Mutating a minibinder against a Streptomyces C40 family peptidase

The target was a C40 family peptidase from an unclassified Streptomyces, possibly a single domain of the protein.

Target sequence: MPTAADEAVRRVGSPSATKAHKALVFARAQIGKPYVWGASGPGSYDCSGLTQAAWKAAGVALPRSTRDQSGAGTTVPLTEALPGDLVFFHDPCDPLGEVGHVGVYAGHGMMIHAPEPGAYVREDPVHHDGAPAVHHVVRPA

Starting binder sequence: QNLFEIMAMILDLREEVEDKEIFEKYEAKFDPLWDKIDDAQRSGKLKKDPKFQREMRRKLTSVYNNMAKAIEEAEKEKQ

Modelled complex:
């Protein structure tokens, strides 16, 4: 049976897949660090500060704010999300148009994120009790 | 943690590799270790089990060293 070898030849030259995996490994290393509004590392993060730091570790500069990050790449459907992609959520106070939160997709319906004041960087299901609805997914590189 | 640093180093090698067989061989060794570390972190075991951490560091270091050697040998064969 042919292996994924023929597809892998095309993928070996794909820096975006490796960059996404580097961003995810960085995000996993931050689990347990506190949420602090306005923080972007190394000791604490807010939601977009974590995603910015993770992709910076992969060599990709993201804008600082959640809103600006929501347009900083290729939009993809949630059903096609790959590890390292950015998952954006509706702002509960403005469900019609604005993103209010972002996390790093970890595969299998899970994400790594800095959730809110009083919490810590952690891995959660993308769809969990009390979570805002997913707005869209962005692939930075 | 030292585990994630070694994982990042393996990913740096993966970015360098041009040889399809080397890529596939070492991805096959790396993926199960990645999954074990993810599972351990999700369950809280990673911080509680220093023997597991030492075992994972040893295995990841072996993957890194063997992959780096294979890439170097492939480069020599081009010359």
């Amino acid at each position: 049976m042919p292996t994924a070898a023929d597809e892998a030849v095309r993928r070996v030259g794909s820096p975006s897949a490796t960059k996404a995996h580097k961003a995810l490994v960085f995000a996993r290393a931050q689990i347990g660090k506190p949420y602090v509004w306005g923080a972007s590392g190394p000791g604490s993060y807010d939601c977009s500060g974590l995603t910015q730091a993770a992709w910076k570790a992969a060599g990709v500069a993201l804008p600082r704010s959640t809103r600006d990050q929501s347009g900083a790449g290729t939009t993809v459907p949630l059903t096609e999300a790959l590890p390292g992609d950015l998952v954006f959520f509706h702002d509960p106070c403005d469900p019609l148009g604005e993103v209010g939160h972002v996390g790093v997709y970890a595969g299998h319906g899970m994400m790594i994120h800095a959730p809110e004041p009083g919490a810590y960087v952690r891995e959660d299901p993308v769809h969990h009790d009390g979570a805002p609805a997913v707005h869209h997914v962005v692939r930075p590189a | 943690q030292n585990l994630f640093e070694i994982m990042a180093m393996i990913l740096d090698l993966r970015e360098e590799v041009e040889d399809k067989e080397i890529f596939e061989k070492y991805e096959a060794k790396f993926d199960p270790l990645w999954d074990k570390i993810d599972d351990a972190q999700r369950s809280g075991k990673l911080k509680k089990d220093p023997k597991f951490q030492r075992e994972m560091r040893r295995k990841l270091t072996s993957v890194y060293n063997n992959m780096a050697k294979a890439i170097e040998e492939a480069e020599k064969e081009k010359q």

All structures and affinity changes described here were predicted by a computational model, and none was measured.

Trial 1 put leucine in place of the binder's Arg42, and predicted affinity fell sharply. This arginine on helix 2 had packed against the target's Glu123 and formed a salt bridge with it, despite lying near the like-charged target Arg28. Leucine cannot pair with a carboxylate, which may be why the variant could not be placed reliably. The starting sequence remained the working design.

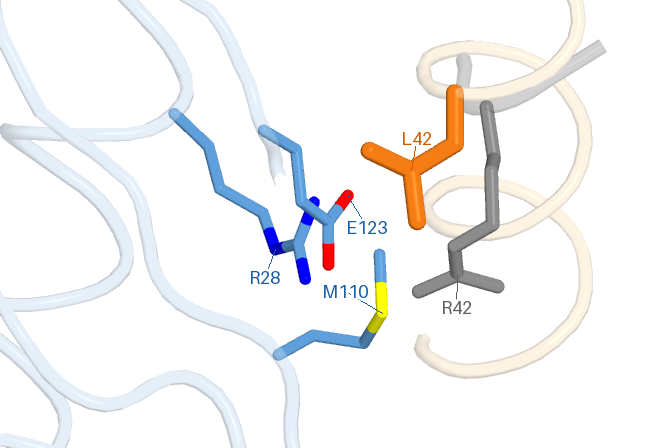
Leucine in place of Arg42, overlaid on the earlier pose near target Arg28, Met110 and Glu123, with old side chains gray, new ones orange and target residues blue. Here and below, any dashes link polar atoms that lie close in one sampled model; the discussion ignores those that don't recur across predictions.

Trial 2 combined aspartate in place of Glu24 with leucine in place of Gln41, both on binder helix 2. Predicted affinity decreased greatly, and the pair was dropped. Glu24 had no consistent contact, whereas Gln41 had hydrogen-bonded to the target's Arg28, including its backbone, and rested against target Ile31. The variant's binding mode was uncertain. Leucine's inability to make those bonds is a plausible cause, though neither mutation was tested alone.

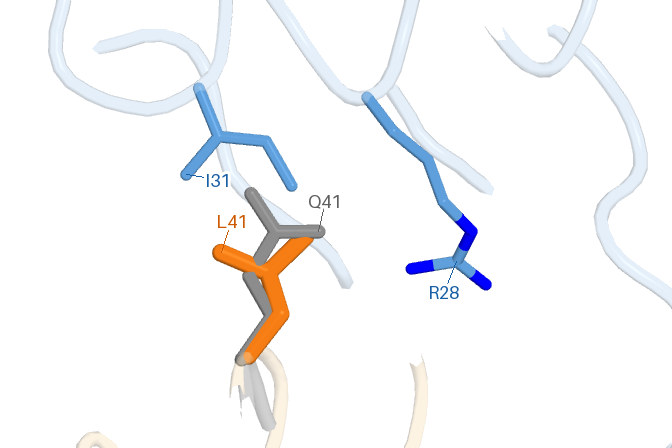
Leucine in place of Gln41, overlaid on the earlier pose beside target Arg28 and Ile31.

Trial 3, with tryptophan in place of Met7 on binder helix 1, also brought a large decrease in predicted affinity. Methionine had lain against the target's Val25, and with tryptophan no dependable complex emerged. A flexible chain may fit here where a broad, rigid ring cannot, so Met7 stayed.

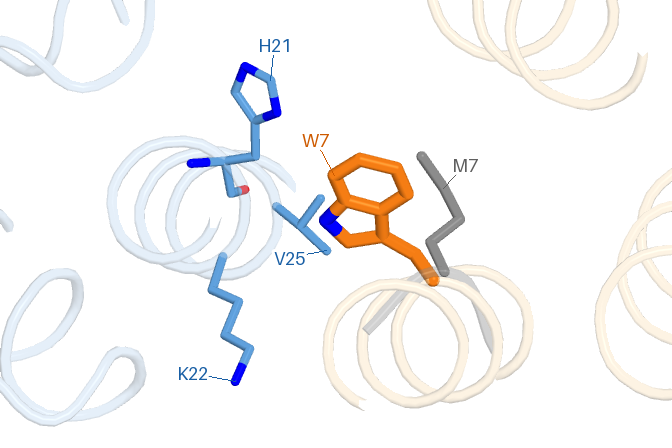
Tryptophan in place of Met7, overlaid on the earlier pose near target His21, Lys22 and Val25.

Trial 4 introduced asparagine in place of Val17, in the loop after binder helix 1, and predicted affinity increased. Neither residue touched the target consistently, so direct contacts did not explain the gain. The binder did shift on the target, perhaps because asparagine suits turn conformations better than branched valine does. The Asn17 variant became the working design.

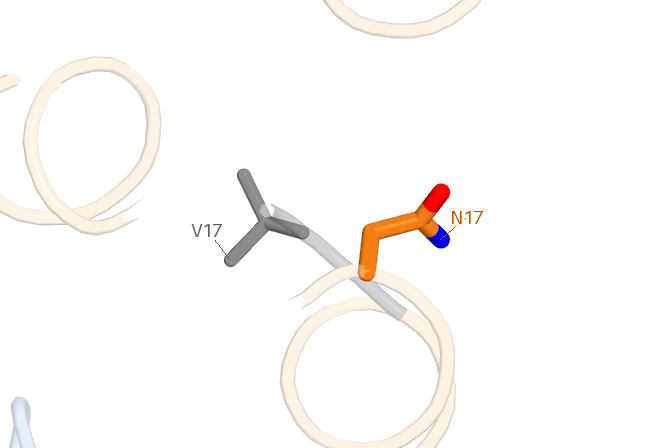
Asparagine in place of Val17, with the old binder overlaid on the new pose and no target residue close enough to draw.

In trial 5, alanine in place of the binder's Arg42 lowered predicted affinity steeply. A methyl group could not reproduce the salt bridge to target Glu123, and the model found no convincing arrangement. Removing the charge also removed any repulsion from target Arg28, but that apparently did not compensate. Arg42 was retained.

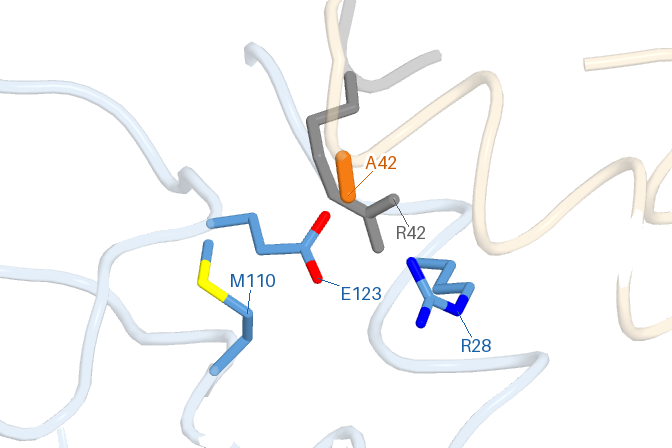
Alanine in place of Arg42, with target Arg28, Met110 and Glu123.

Trial 6 placed serine in place of Phe4, near the start of binder helix 1. The predicted loss of affinity was large, and the mutation was discarded. The phenyl ring had covered the target's Val25, Arg28 and Ala29, all on one helix. Small, polar serine probably left this patch uncovered, and the binder's position became uncertain.

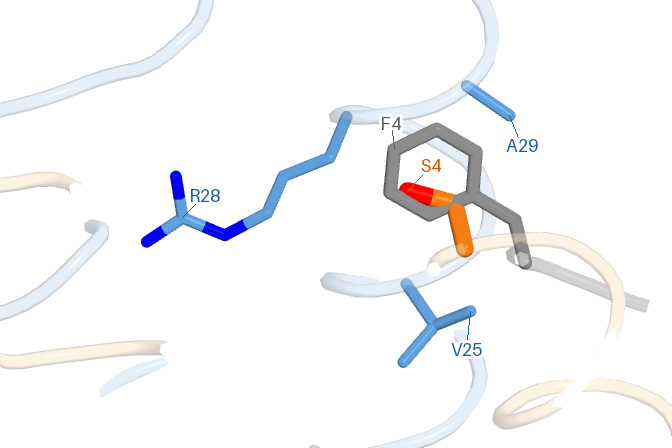
Serine in place of Phe4, with target Val25, Arg28 and Ala29.

Trial 7 paired serine in place of Phe4 with tryptophan in place of Ala8, and predicted affinity again ended far below that of the working design. Binder Ala8 had only grazed target Val25. The variant docked differently: its Trp8 lay against the target's Phe26, Gly41, Pro42, Tyr45 and Ala53 and hydrogen-bonded to Tyr45, while its Ser4 hydrogen-bonded to target Gln30 and Lys33. New contacts in another binding mode did not make a better design, and neither mutation was kept. Since Ser4 had fared badly alone, tryptophan's own effect was unclear.

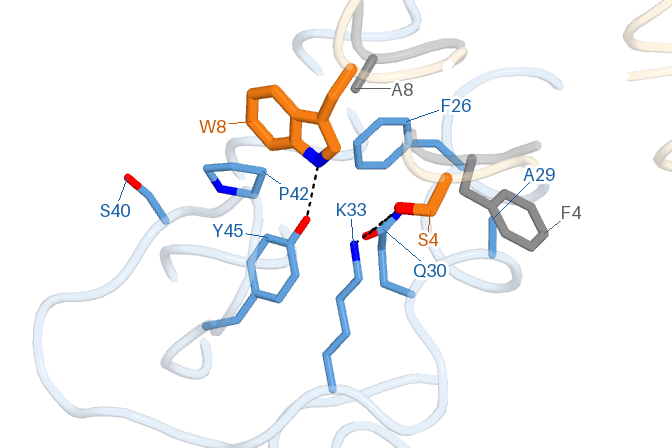
Serine in place of Phe4 and tryptophan in place of Ala8, with the old binder overlaid on the new pose near target Phe26, Gln30, Lys33, Pro42 and Tyr45.

Trial 8 tried valine in place of the binder's Leu11, which cut predicted affinity heavily. From helix 1, leucine had reached the target's Thr18, His21 and Lys22, and without it the docking was unreliable. Valine is also hydrophobic, but it is shorter and less suited to a helix, and either difference could have mattered. Leu11 stayed.

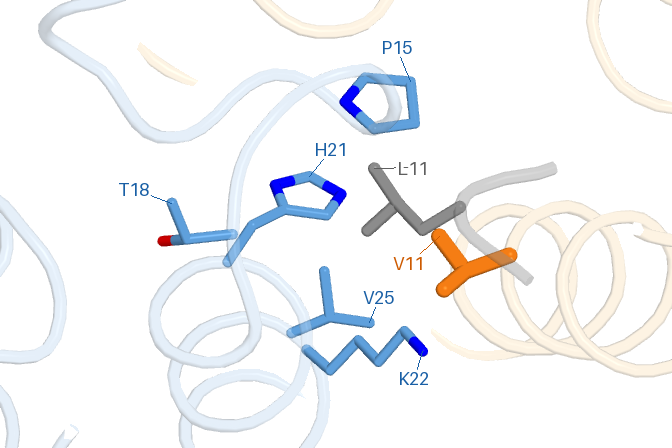
Valine in place of Leu11, with target Pro15, Thr18, His21, Lys22 and Val25.

With alanine in place of Glu15 in trial 9, predicted affinity dropped by a wide margin. This glutamate at the end of binder helix 1 had formed salt bridges with target Lys19 and Lys22 while leaning on Thr18. Alanine merely brushed Thr18. The lysines seemed to need an acidic partner, and the working design kept its glutamate.

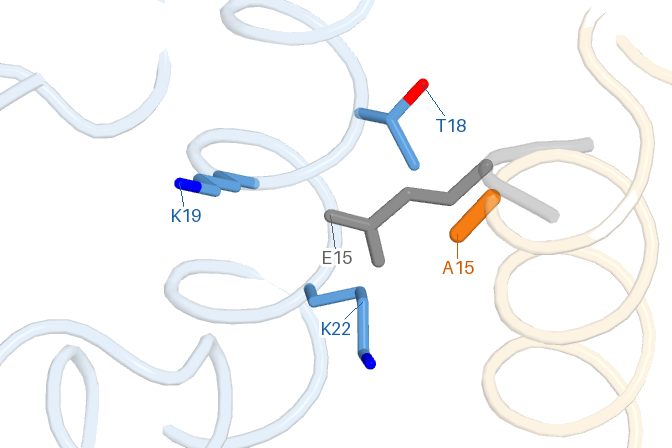
Alanine in place of Glu15, with target Thr18, Lys19 and Lys22.

Trial 10 used threonine in place of the binder's Gln41. Predicted affinity decreased, though not drastically, and the mutation was set aside. Glutamine's hydrogen bonds to target Arg28 disappeared, and threonine made only glancing contact with Arg28, Ile31 and Glu123. Binder Asp38 also came near the like-charged target Glu123. Polarity alone thus appeared insufficient without the reach of glutamine's amide.

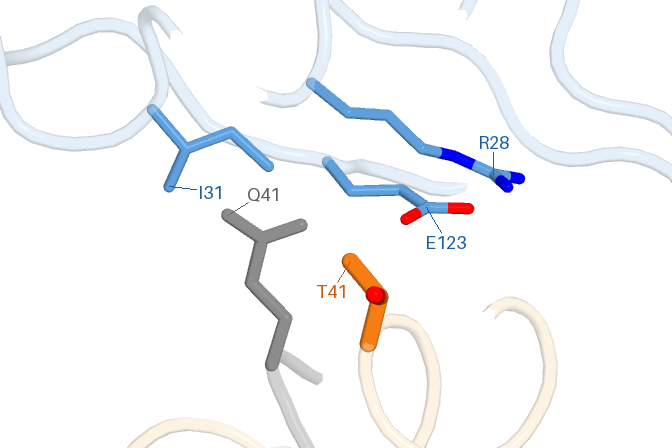
Threonine in place of Gln41, with target Arg28, Ile31 and Glu123.

Trial 11 brought together tyrosine in place of Asp12 and phenylalanine in place of Glu18, and a large decrease in predicted affinity followed. Asp12 on binder helix 1 had formed a salt bridge with target Lys22, while Glu18 in the loop had no lasting contact. The variant had no well-defined position on the target. The lost charge pair may have been responsible, but the mutations were not separated, and both were left behind.

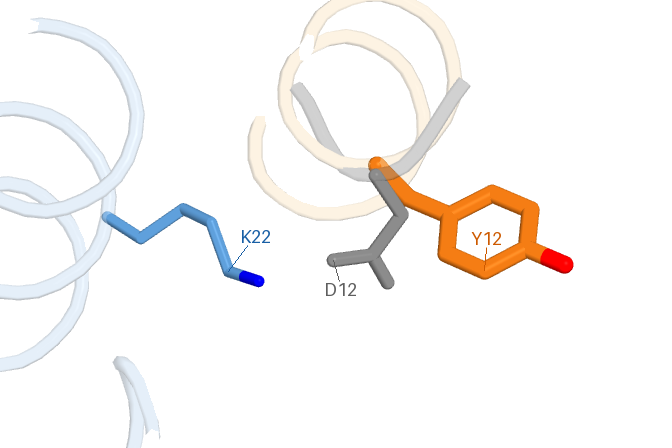
Tyrosine in place of Asp12, overlaid on the earlier pose beside target Lys22.

In trial 12, tyrosine in place of the binder's Arg42 reduced predicted affinity severely. The ring settled against target His108 and Met110, leaving no salt bridge to Glu123. Binder Asp38 also lost its packing on target Arg28, and binder Gln41 its hydrogen bonds to that residue. Arg42 stayed once more. Leucine, alanine and tyrosine differ widely in size but are all uncharged, suggesting that the long, positive side chain helped hold this part of helix 2 in position.

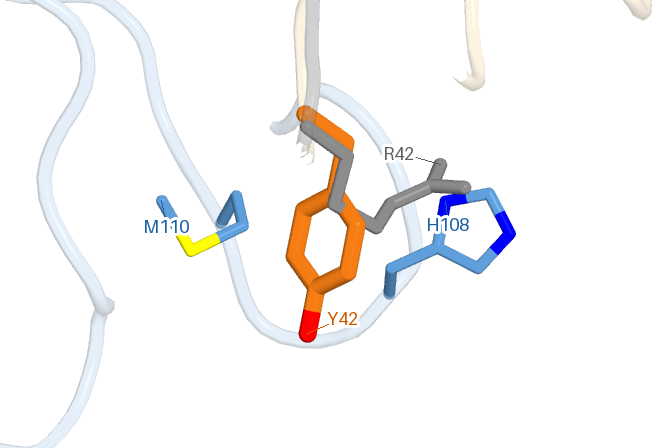
Tyrosine in place of Arg42, with the old binder overlaid on the new pose near target His108 and Met110.

Trial 13 put valine in place of Asp38 on binder helix 2, and predicted affinity rose. Aspartate had both packed against target Arg28 and formed a salt bridge with it, whereas valine kept only the packing. Arginine has a hydrocarbon stem, and covering it with a nonpolar group may have been worth more than a charge pair that requires shedding water. Removing an acid from the vicinity of target Glu123 could also have helped. Val38 joined Asn17 in the working design.

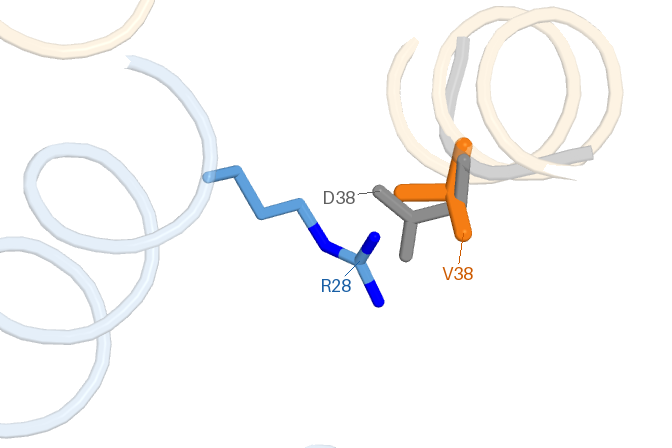
Valine in place of Asp38, with target Arg28.

Trial 14 joined aspartate in place of Gln41 with glutamate in place of Ser62. Predicted affinity was far lower, and neither mutation was carried forward. Binder Gln41 had been hydrogen-bonding to target Arg28, while Ser62 on helix 3 had no regular contact, and the variant could not be docked with confidence. Aspartate might attract an arginine, but it is shorter than glutamine and lacks its hydrogen-bond donor. That reading agreed with the earlier trials at position 41, although a contribution from Glu62 could not be excluded.

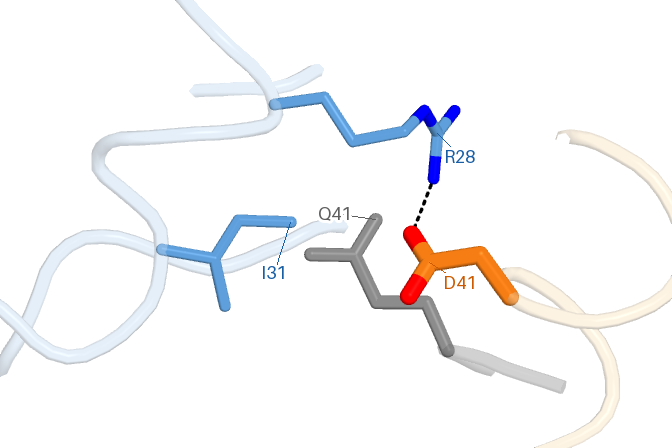
Aspartate in place of Gln41, with target Arg28 and Ile31.

Trial 15, with valine in place of Phe23 on binder helix 2, left predicted affinity essentially unchanged. The ring had rested on Val12 in a target loop, a contact that valine did not maintain. Meanwhile, binder Arg14 gained a hydrogen bond to target Thr18, and binder Leu11 lost its contact with that threonine. Either the ring contributed little or these changes balanced out. The working design kept Phe23.

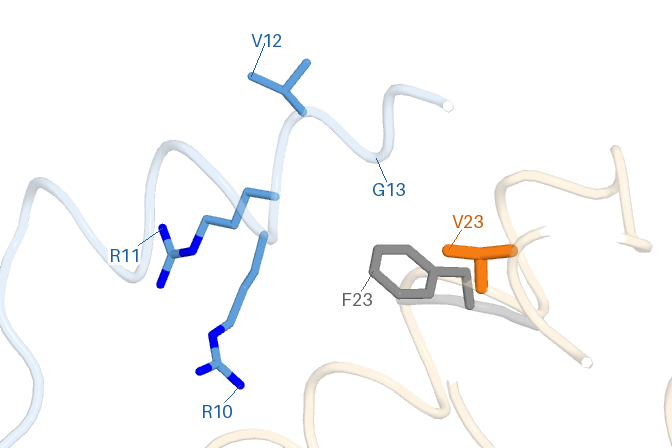
Valine in place of Phe23, with target Arg10, Arg11, Val12 and Gly13.

In trial 16, proline in place of the binder's Phe4 caused a steep decline in predicted affinity. The ring's packing on target Val25, Arg28 and Ala29 gave way to an uncertain binding mode. Proline can disturb a helix, but serine had fared similarly, so loss of the large hydrophobic surface was the simpler explanation. Phe4 remained.

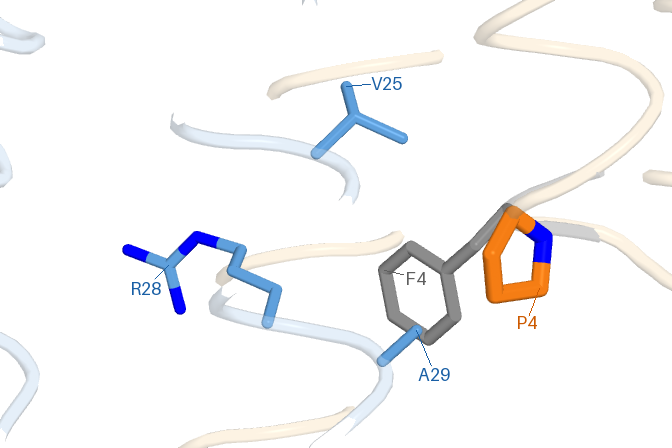
Proline in place of Phe4, overlaid on the earlier pose near target Val25, Arg28 and Ala29.

Trial 17 combined methionine in place of Ala8 with phenylalanine in place of Arg14, both on binder helix 1, and predicted affinity increased. Where alanine had scarcely reached target Val25, methionine lay against Lys22, Val25 and Phe26. Arginine had skimmed the target's Arg10, Val12 and Thr18, whereas phenylalanine packed on Val12. Binder Leu11 also gained contact with target Val25. Fuller nonpolar packing probably accounted for the gain, though it could not be assigned to either mutation alone. Both entered the working design.

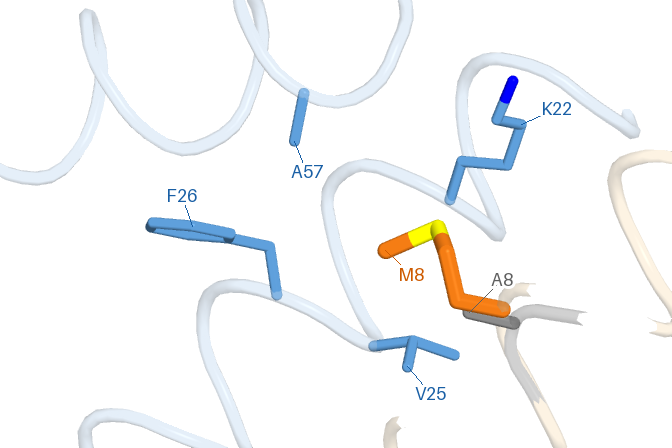
Methionine in place of Ala8, with target Lys22, Val25, Phe26 and Ala57.

That variant was the best overall, carrying Met8, Phe14, Asn17 and Val38. Its predicted affinity was far above that of the starting binder, and its interface was modelled with confidence.

Final binder sequence: QNLFEIMMMILDLFEENEDKEIFEKYEAKFDPLWDKIVDAQRSGKLKKDPKFQREMRRKLTSVYNNMAKAIEEAEKEKQ

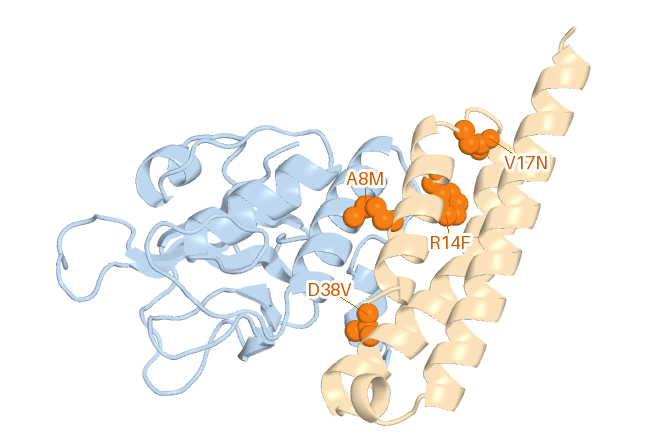
The whole final complex, with the target pale blue, the binder pale orange and the side chains that differ from the start as orange spheres.

The predictions favored a binder that covered the target helix around Val25 with well-fitted hydrophobic side chains: a large ring at binder position 4, flexible methionine at 7 and leucine at 11. Binder Trp34, which was never varied, lay against target His21, Leu24 and Val25. Met8 and Phe14, favored as a pair, added packing on target Phe26 and Val12, while the ring at binder position 23 appeared dispensable. Away from the interface, asparagine was preferred to valine at 17.

Around this core, the predictions favored specific polar partners. The target's Lys19 and Lys22 called for glutamate at binder position 15, probably supported by aspartate at 12. Target Arg28 was best served by glutamine's hydrogen bonds from position 41 and nonpolar valine at 38, and target Glu123 by arginine at 42. The changes to avoid, by these predictions, were smaller side chains at binder positions 4, 11 and 41, a bulky ring at 7, and loss of the charge at 15 or 42.